The starting design is a 64-residue helical minibinder that sits against the strands and neighboring loops of a bacterial HTH marR-type domain-containing protein.

Target sequence: MMSDAATVPVPLEDQLCFAIYSAGIAIQRAYKPLLDGLGLTYPQYLVLNVLWRQDLQTVGSIAQQLALESSTLTPLLKRLETAGLVARARNPANERQVVVSLTPSGDALRFRAGCLGNTLLEASGETPAALADLNREVTRLRDAVYDHIGAWAAPEAAG

Starting design: QKDLLELGYVDDEDAQAVSEMDRDSPAYKEIKAAFKRGDWTPFAKAAKAAKEERERERERERER

The two are predicted to dock like this:
Amino acid sequence: MMSDAATVPVPLEDQLCFAIYSAGIAIQRAYKPLLDGLGLTYPQYLVLNVLWRQDLQTVGSIAQQLALESSTLTPLLKRLETAGLVARARNPANERQVVVSLTPSGDALRFRAGCLGNTLLEASGETPAALADLNREVTRLRDAVYDHIGAWAAPEAAG
Amino acid sequence: QKDLLELGYVDDEDAQAVSEMDRDSPAYKEIKAAFKRGDWTPFAKAAKAAKEERERERERERER
């Protein structure tokens, strides 16, 4: 009974979603030796990157910037706190409000993490301009998809 | 806004304003030191001051 039509799957090499997925994995693998030397996983590095740019943020603000649920972020923050890299301060008047701040060790780690930017340039063989163009195109796609489904939007200043 | 809250409740806009303070200022340094002690008070005071400053700025803009 093969009369019903079936769509022909797009080959993997033509699937943009697979290209983005597998490129993300490749990049994380390129970063892994450096992150291991810092004692960080990639998600932990992303959290620290947010705080290195602007410290003293609520858990909700960090989660929003990383497109994560707070429930996903909380275990990451707890591990960072146990490692002595961040501190979490809970509002005694509203215990759901938690602010995250860098410890001196967490702030200083920023200077050891600066080489990750060069890793992608070296591993890809691309110029900084080419990577910036790619970043812009991928970001446009992400934002368009999230606008369509309504699940998340890039954070804005107080807004 | 409401009344059940105002002593130490900090909305997202006010929290963002505190995070943008000059990192070298004495107030910013006090906030970080206080958080190491588990003391929320300096952060809440800075957030309240930021809220009051925005309200004063809005008022000046209306009067122009």

The binder's Tyr28, Ile31 and Phe35 gather around target Leu56, while its Phe35, Trp40 and Phe43 cover target Val99. Binder Lys32 pairs with target Asp55, and a binder loop hydrogen-bonds to target Asn91 and Gln97. Throughout, residues numbered below 50 are the binder's and the rest are the target's. All structures and binding changes here are computed, not measured.

The first step changes Ile31, which rests against target Leu56, to Tyr. Does this improve predicted binding? No, it is a large regression, and the starting design remains the current lead. The variant cannot be placed reliably, perhaps because the ring is too bulky here.

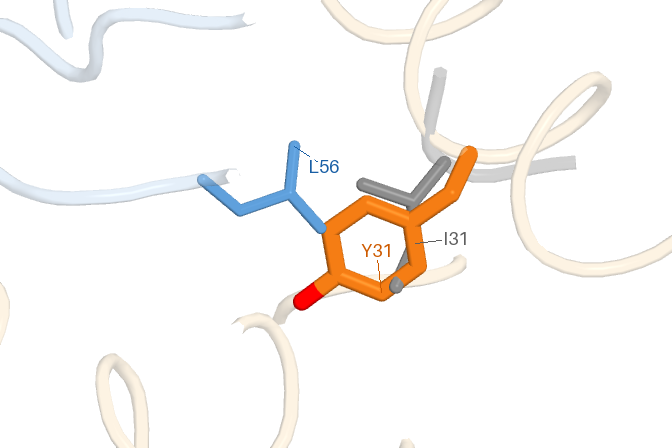
Ile31 to Tyr overlaid on the earlier pose near Leu56, with the old side chain gray, the new one orange and target residues blue. Each close-up shows one of several predicted models, with close polar atoms joined by dashes; the description keeps to bonds found in a majority of the models.

Next come Leu7 to Phe and Trp40 to Ile. Leu7 has no lasting contact, while Trp40 spans target Ala89 through Pro92, Gln97 and Val99. What happens to predicted binding strength? It increases, and this becomes the current lead. Ile40 keeps Ala89, Asn91, Pro92 and Val99, and Phe7 reaches Pro92. The binder loop trades its bonds to Asn91 and Gln97 for Val10 backbone bonds to Ala93 and Asn94, possibly a better fit.

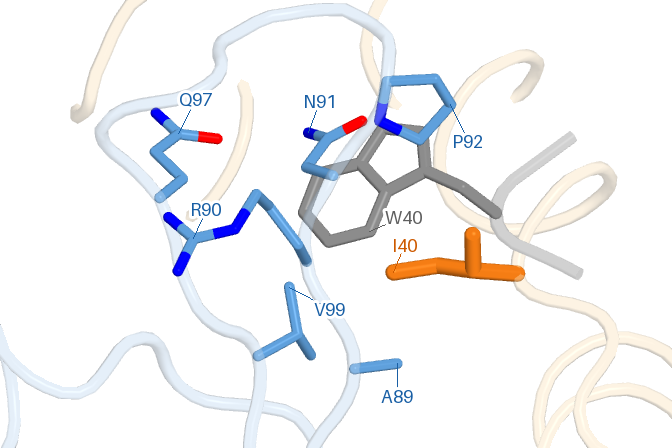
Trp40 to Ile beside target Ala89 through Pro92, Gln97 and Val99.

Asp12 now hydrogen-bonds to target Gln97, and Ile40 covers the patch around Val99. Are Asp12 to Ser and Ile40 to Gln predicted to strengthen or weaken binding? To weaken it greatly, with no dependable pose. A polar amide on a largely nonpolar patch may be costly, though either mutation could be responsible.

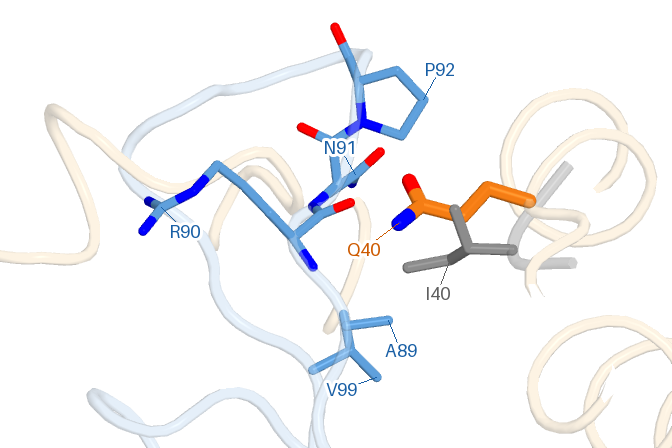
Ile40 to Gln overlaid on the earlier pose, with target Ala89 through Pro92 and Val99.

Leu5 has no regular partner, and Ile40 still occupies that patch. What do Leu5 to Ile and Ile40 to Trp do for predicted binding? They impair it. Ile5 gains nothing. Trp40 regains Arg90 and Gln97, but Phe7 leaves Pro92 and Val10 leaves Ala93, which may outweigh the broader coverage.

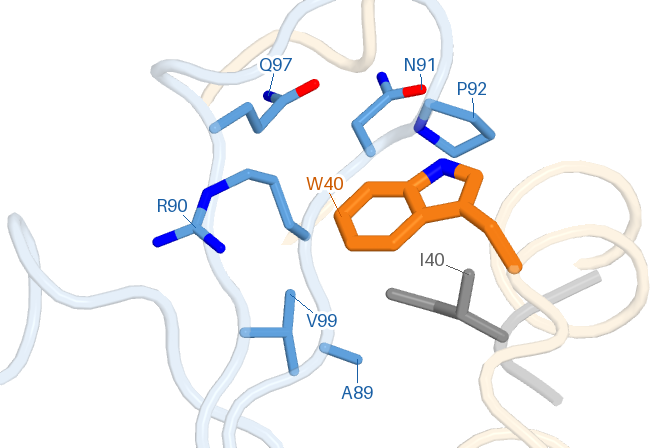
Ile40 to Trp against target Ala89 through Pro92, Gln97 and Val99.

Which way does Ile40 to Trp alone, on the same patch, move predicted binding? Downward. The same contacts are exchanged, so Ile itself is preferred in this background, probably because it lets Phe7 and the loop settle against the target.

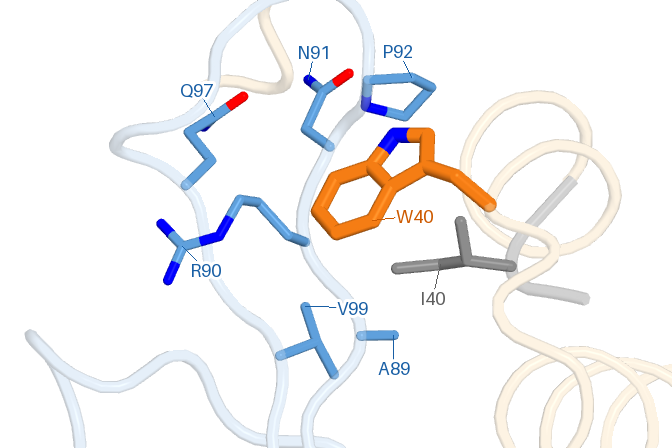
Ile40 to Trp alone, with target Ala89 through Pro92, Gln97 and Val99.

Glu20 grazes target Gln54, and Arg23 hydrogen-bonds to the backbone of Trp52 and Arg53, close to the like-charged Arg110. Is mutating both to Tyr an improvement? No, predicted binding falls sharply, and no convincing pose emerges. Losing arginine's bonds may cost more than relieving the repulsion saves.

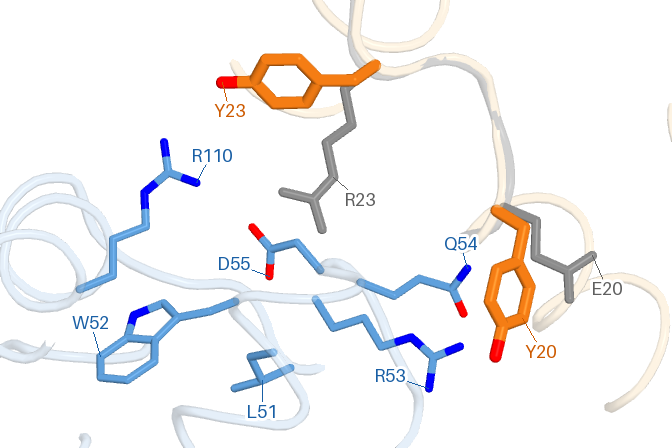
Glu20 to Tyr and Arg23 to Tyr overlaid on the earlier pose, near target Trp52, Arg53, Gln54 and Arg110.

Ile40 and Phe43 both touch target Asn91 and Val99. How do Ile40 to Trp and Phe43 to Leu affect modelled binding strength? It decreases steeply, leaving the placement uncertain. Trp is already unfavorable here, and removing the neighboring ring plausibly loosens the packing further.

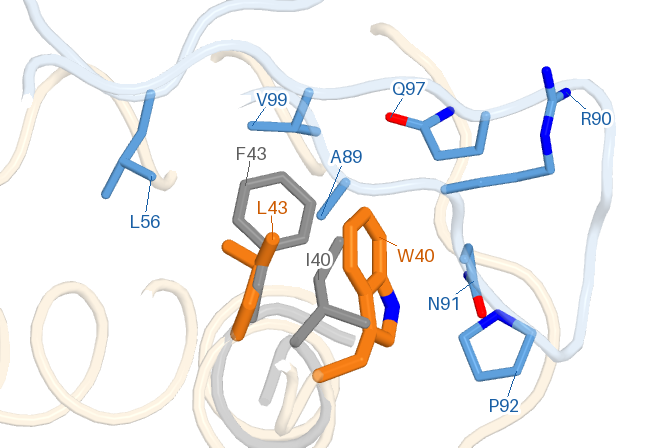
Ile40 to Trp and Phe43 to Leu near target Leu56, Asn91 and Val99.

Should Asp12 to Glu, lengthening the side chain bonded to target Gln97, strengthen or weaken binding? It is predicted to weaken it severely, and the binder finds no clear seat. Since the charge is unchanged, reach or local geometry probably matters.

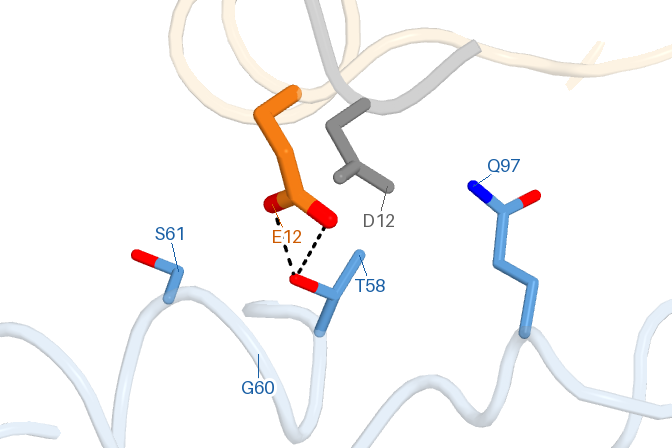
Asp12 to Glu among target Thr58, Gly60, Ser61 and Gln97.

Lys32 forms a salt bridge with target Asp55, leans on Leu56 and hydrogen-bonds to Ser101 and the Leu102 backbone. Ala44 touches Pro92. What about Lys32 to Gly with Ala44 to Val? The pair impairs predicted binding. Val44 keeps Pro92, but Gly32 only brushes Leu56, and Phe7 loses Pro92. Glycine removes a polar network and may also loosen the helix.

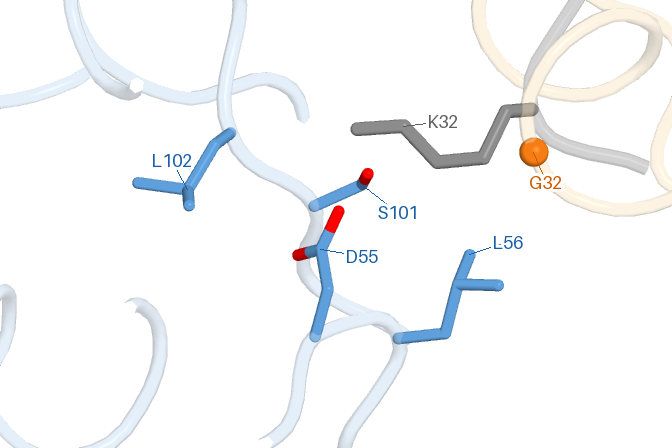
Lys32 to Gly beside target Asp55, Leu56, Ser101 and Leu102.

Gln16 hydrogen-bonds to target Gln54. Where does Gln16 to Ser send predicted binding? Far downward, without a trustworthy pose. Serine is probably too short to bridge the gap.

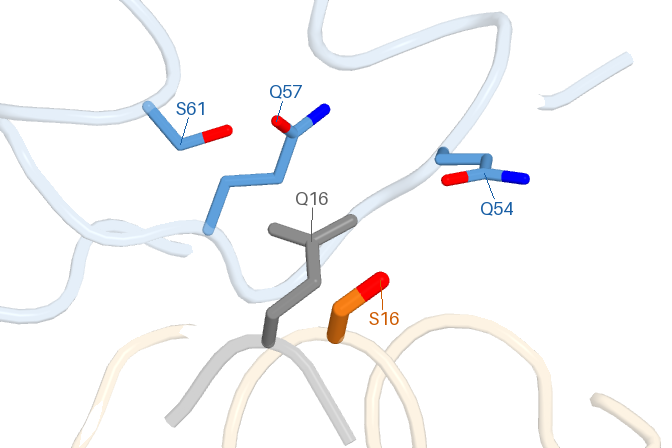
Gln16 to Ser near target Gln54, Gln57 and Ser61.

Glu6 has no consistent contact, while Val10 lies against target Ala93 and makes backbone bonds to Ala93 and Asn94. Do Glu6 to Ala and Val10 to Thr improve matters? No, predicted binding is far worse, and the pose is unresolved. A hydroxyl might unsettle the loop, but the contacts cannot separate the two mutations.

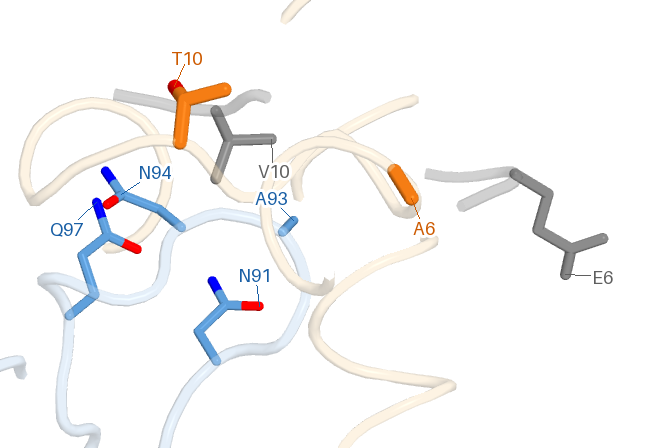
Val10 to Thr and Glu6 to Ala overlaid on the earlier pose, with target Asn91, Ala93, Asn94 and Gln97.

Lys36 just reaches target Pro104. What is the impact of Lys36 to Leu? Predicted binding strength increases, making this the current lead. Leu36 skims Ala87 and Ser101 through Pro104, while Ile31 and Lys32 slip off Leu56. A nonpolar side chain may suit this rim, though such light contacts explain little.

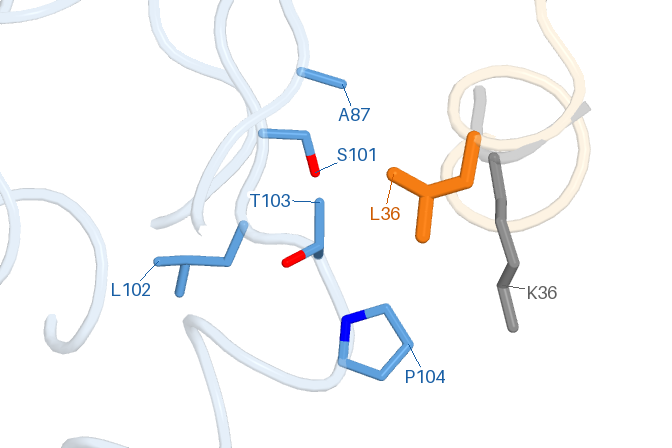
Lys36 to Leu beside target Ala87 and Ser101 through Pro104.

Ile40 and Ala44 both meet target Pro92, with Ile40 also on Ala89, Asn91 and Val99. Are Ile40 to Trp and Ala44 to Leu expected to strengthen or weaken binding? They are predicted to strengthen it, and both join the current lead. Trp40 adds Arg90, Leu44 lightly meets Asn91 through Ala93, and Phe7 leaves Pro92. This time Val10 keeps Ala93 while gaining Gln97, and Lys32 adds a salt bridge to Asp107. Trp's value apparently depends on its surroundings, which now include Leu36 and Leu44.

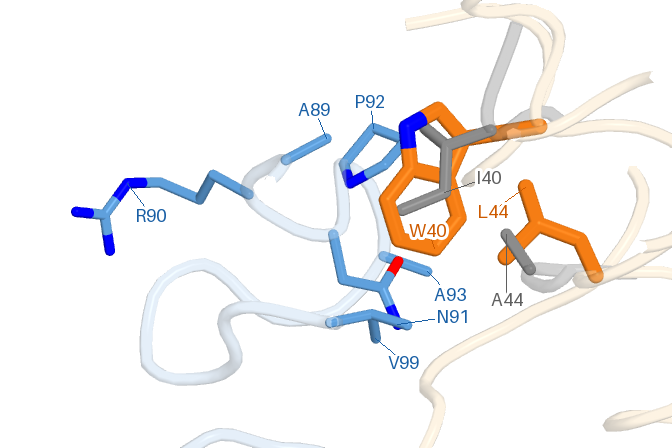
Ile40 to Trp and Ala44 to Leu with target Ala89 through Ala93 and Val99.

Leu36 sits loosely by target Ala87 and Ser101 through Pro104. What does Leu36 to Tyr do? It impairs predicted binding. Tyr36 lies along Leu102 through Pro104 and bonds to the Leu102 backbone, while Lys32 loses its own bond there. The two may compete for one partner.

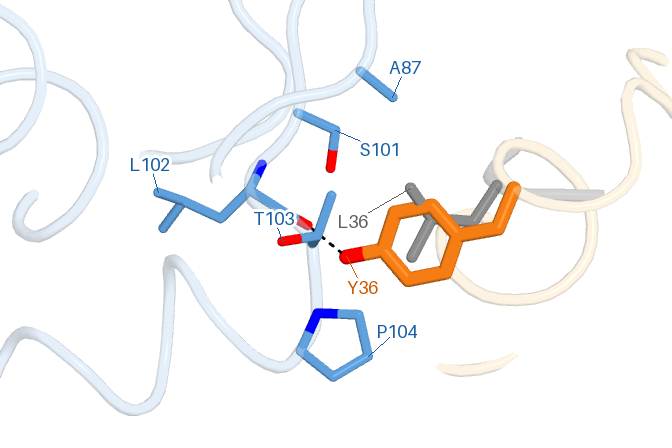
Leu36 to Tyr beside target Ala87 and Ser101 through Pro104.

Val10 holds target Ala93, Asn94 and Gln97, and Asp12 also bonds to Gln97. In which direction do Val10 to Asn and Asp12 to Ser move predicted binding? Downward. Asn10 keeps the backbone bonds and adds a bond to Asn91, but Ser12 hardly reaches Gln97 and binder Leu4 leaves Ala93. Those losses seem to outweigh the gain.

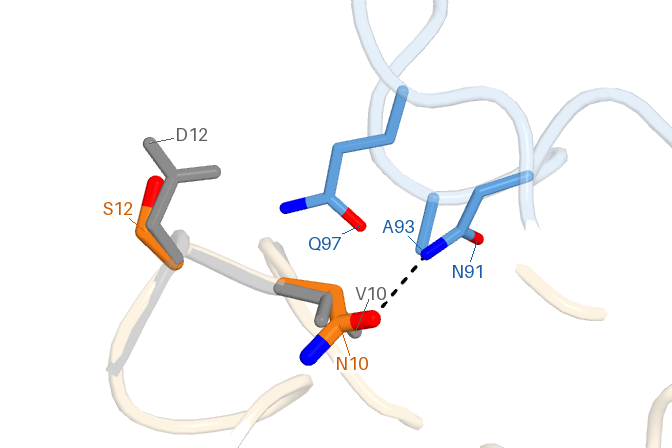
Val10 to Asn and Asp12 to Ser with target Asn91, Ala93 and Gln97.

Asp11 bonds through its backbone to target Gln97, and Trp40 covers Ala89 through Pro92 and Val99. Is Asp11 to Thr with Trp40 to Ser an improvement? No, it is a large predicted regression. Thr11 keeps the bond, but Ser40 retains only Pro92, and Lys32 loses Leu102 and Asp107. Uncovering the patch is the likelier cause.

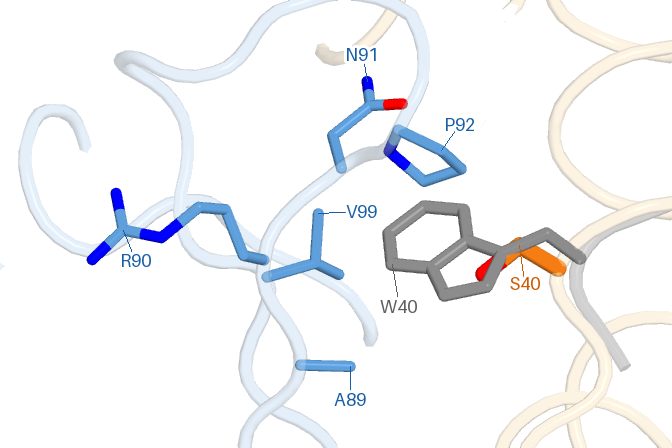
Trp40 to Ser against target Ala89 through Pro92 and Val99.

Lys32 links target Asp55, Asp107 and Leu102, while Trp40 fills its patch. How do Lys32 to His and Trp40 to Ile affect predicted binding strength? It decreases greatly. His32 bonds to Ser101 and Leu102 but makes neither salt bridge, probably because histidine is shorter and mostly neutral. Ile40 keeps only Ala89 and Val99, and Val10 loses Ala93, so both mutations may contribute.

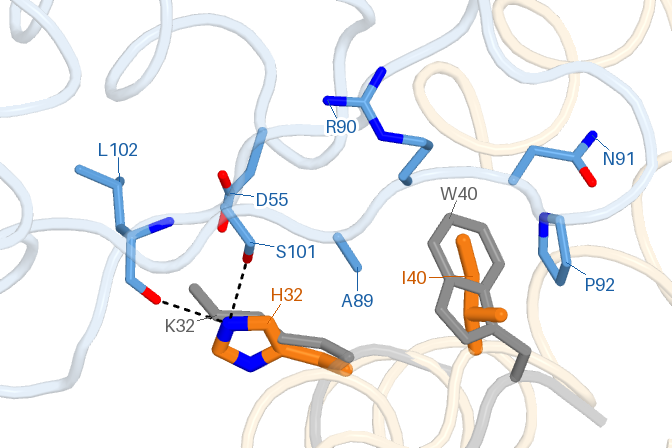
Lys32 to His and Trp40 to Ile with target Asp55, Ala89 through Pro92, Ser101 and Leu102.

The best design overall carries Leu7 to Phe, Lys36 to Leu and Ala44 to Leu, with Trp40 as at the start. It is predicted to bind far better than the starting design, with a confidently modelled interface.

Its sequence: QKDLLEFGYVDDEDAQAVSEMDRDSPAYKEIKAAFLRGDWTPFLKAAKAAKEERERERERERER

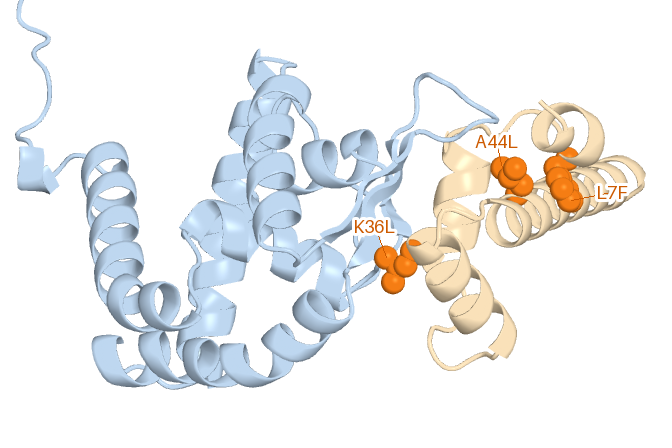
The whole complex, with the target pale blue, the binder pale orange and side chains that differ from the start as orange spheres.

The predictions favor an aromatic center, with binder Tyr28, Phe35, Trp40 and Phe43 covering target Leu56, Ala89 through Pro92 and Val99. Position 40 wants a sizable hydrophobic residue: Trp alongside Leu36 and Leu44, or Ile in the earlier background. Around that center, they favor Lys32 for the target's aspartates, Arg23 for its backbone, Gln16 near Gln54, a short Asp12 for Gln97, and Val10 holding the loop against Ala93.

They disfavor Tyr at 31 or 36, Glu at 12 and Ser at 16, along with the tested combinations that put a polar residue at 40 or replace Val10, Arg23, Lys32 or Phe43. An added contact seems most useful when the loop and Lys32 keep their own hydrogen bonds.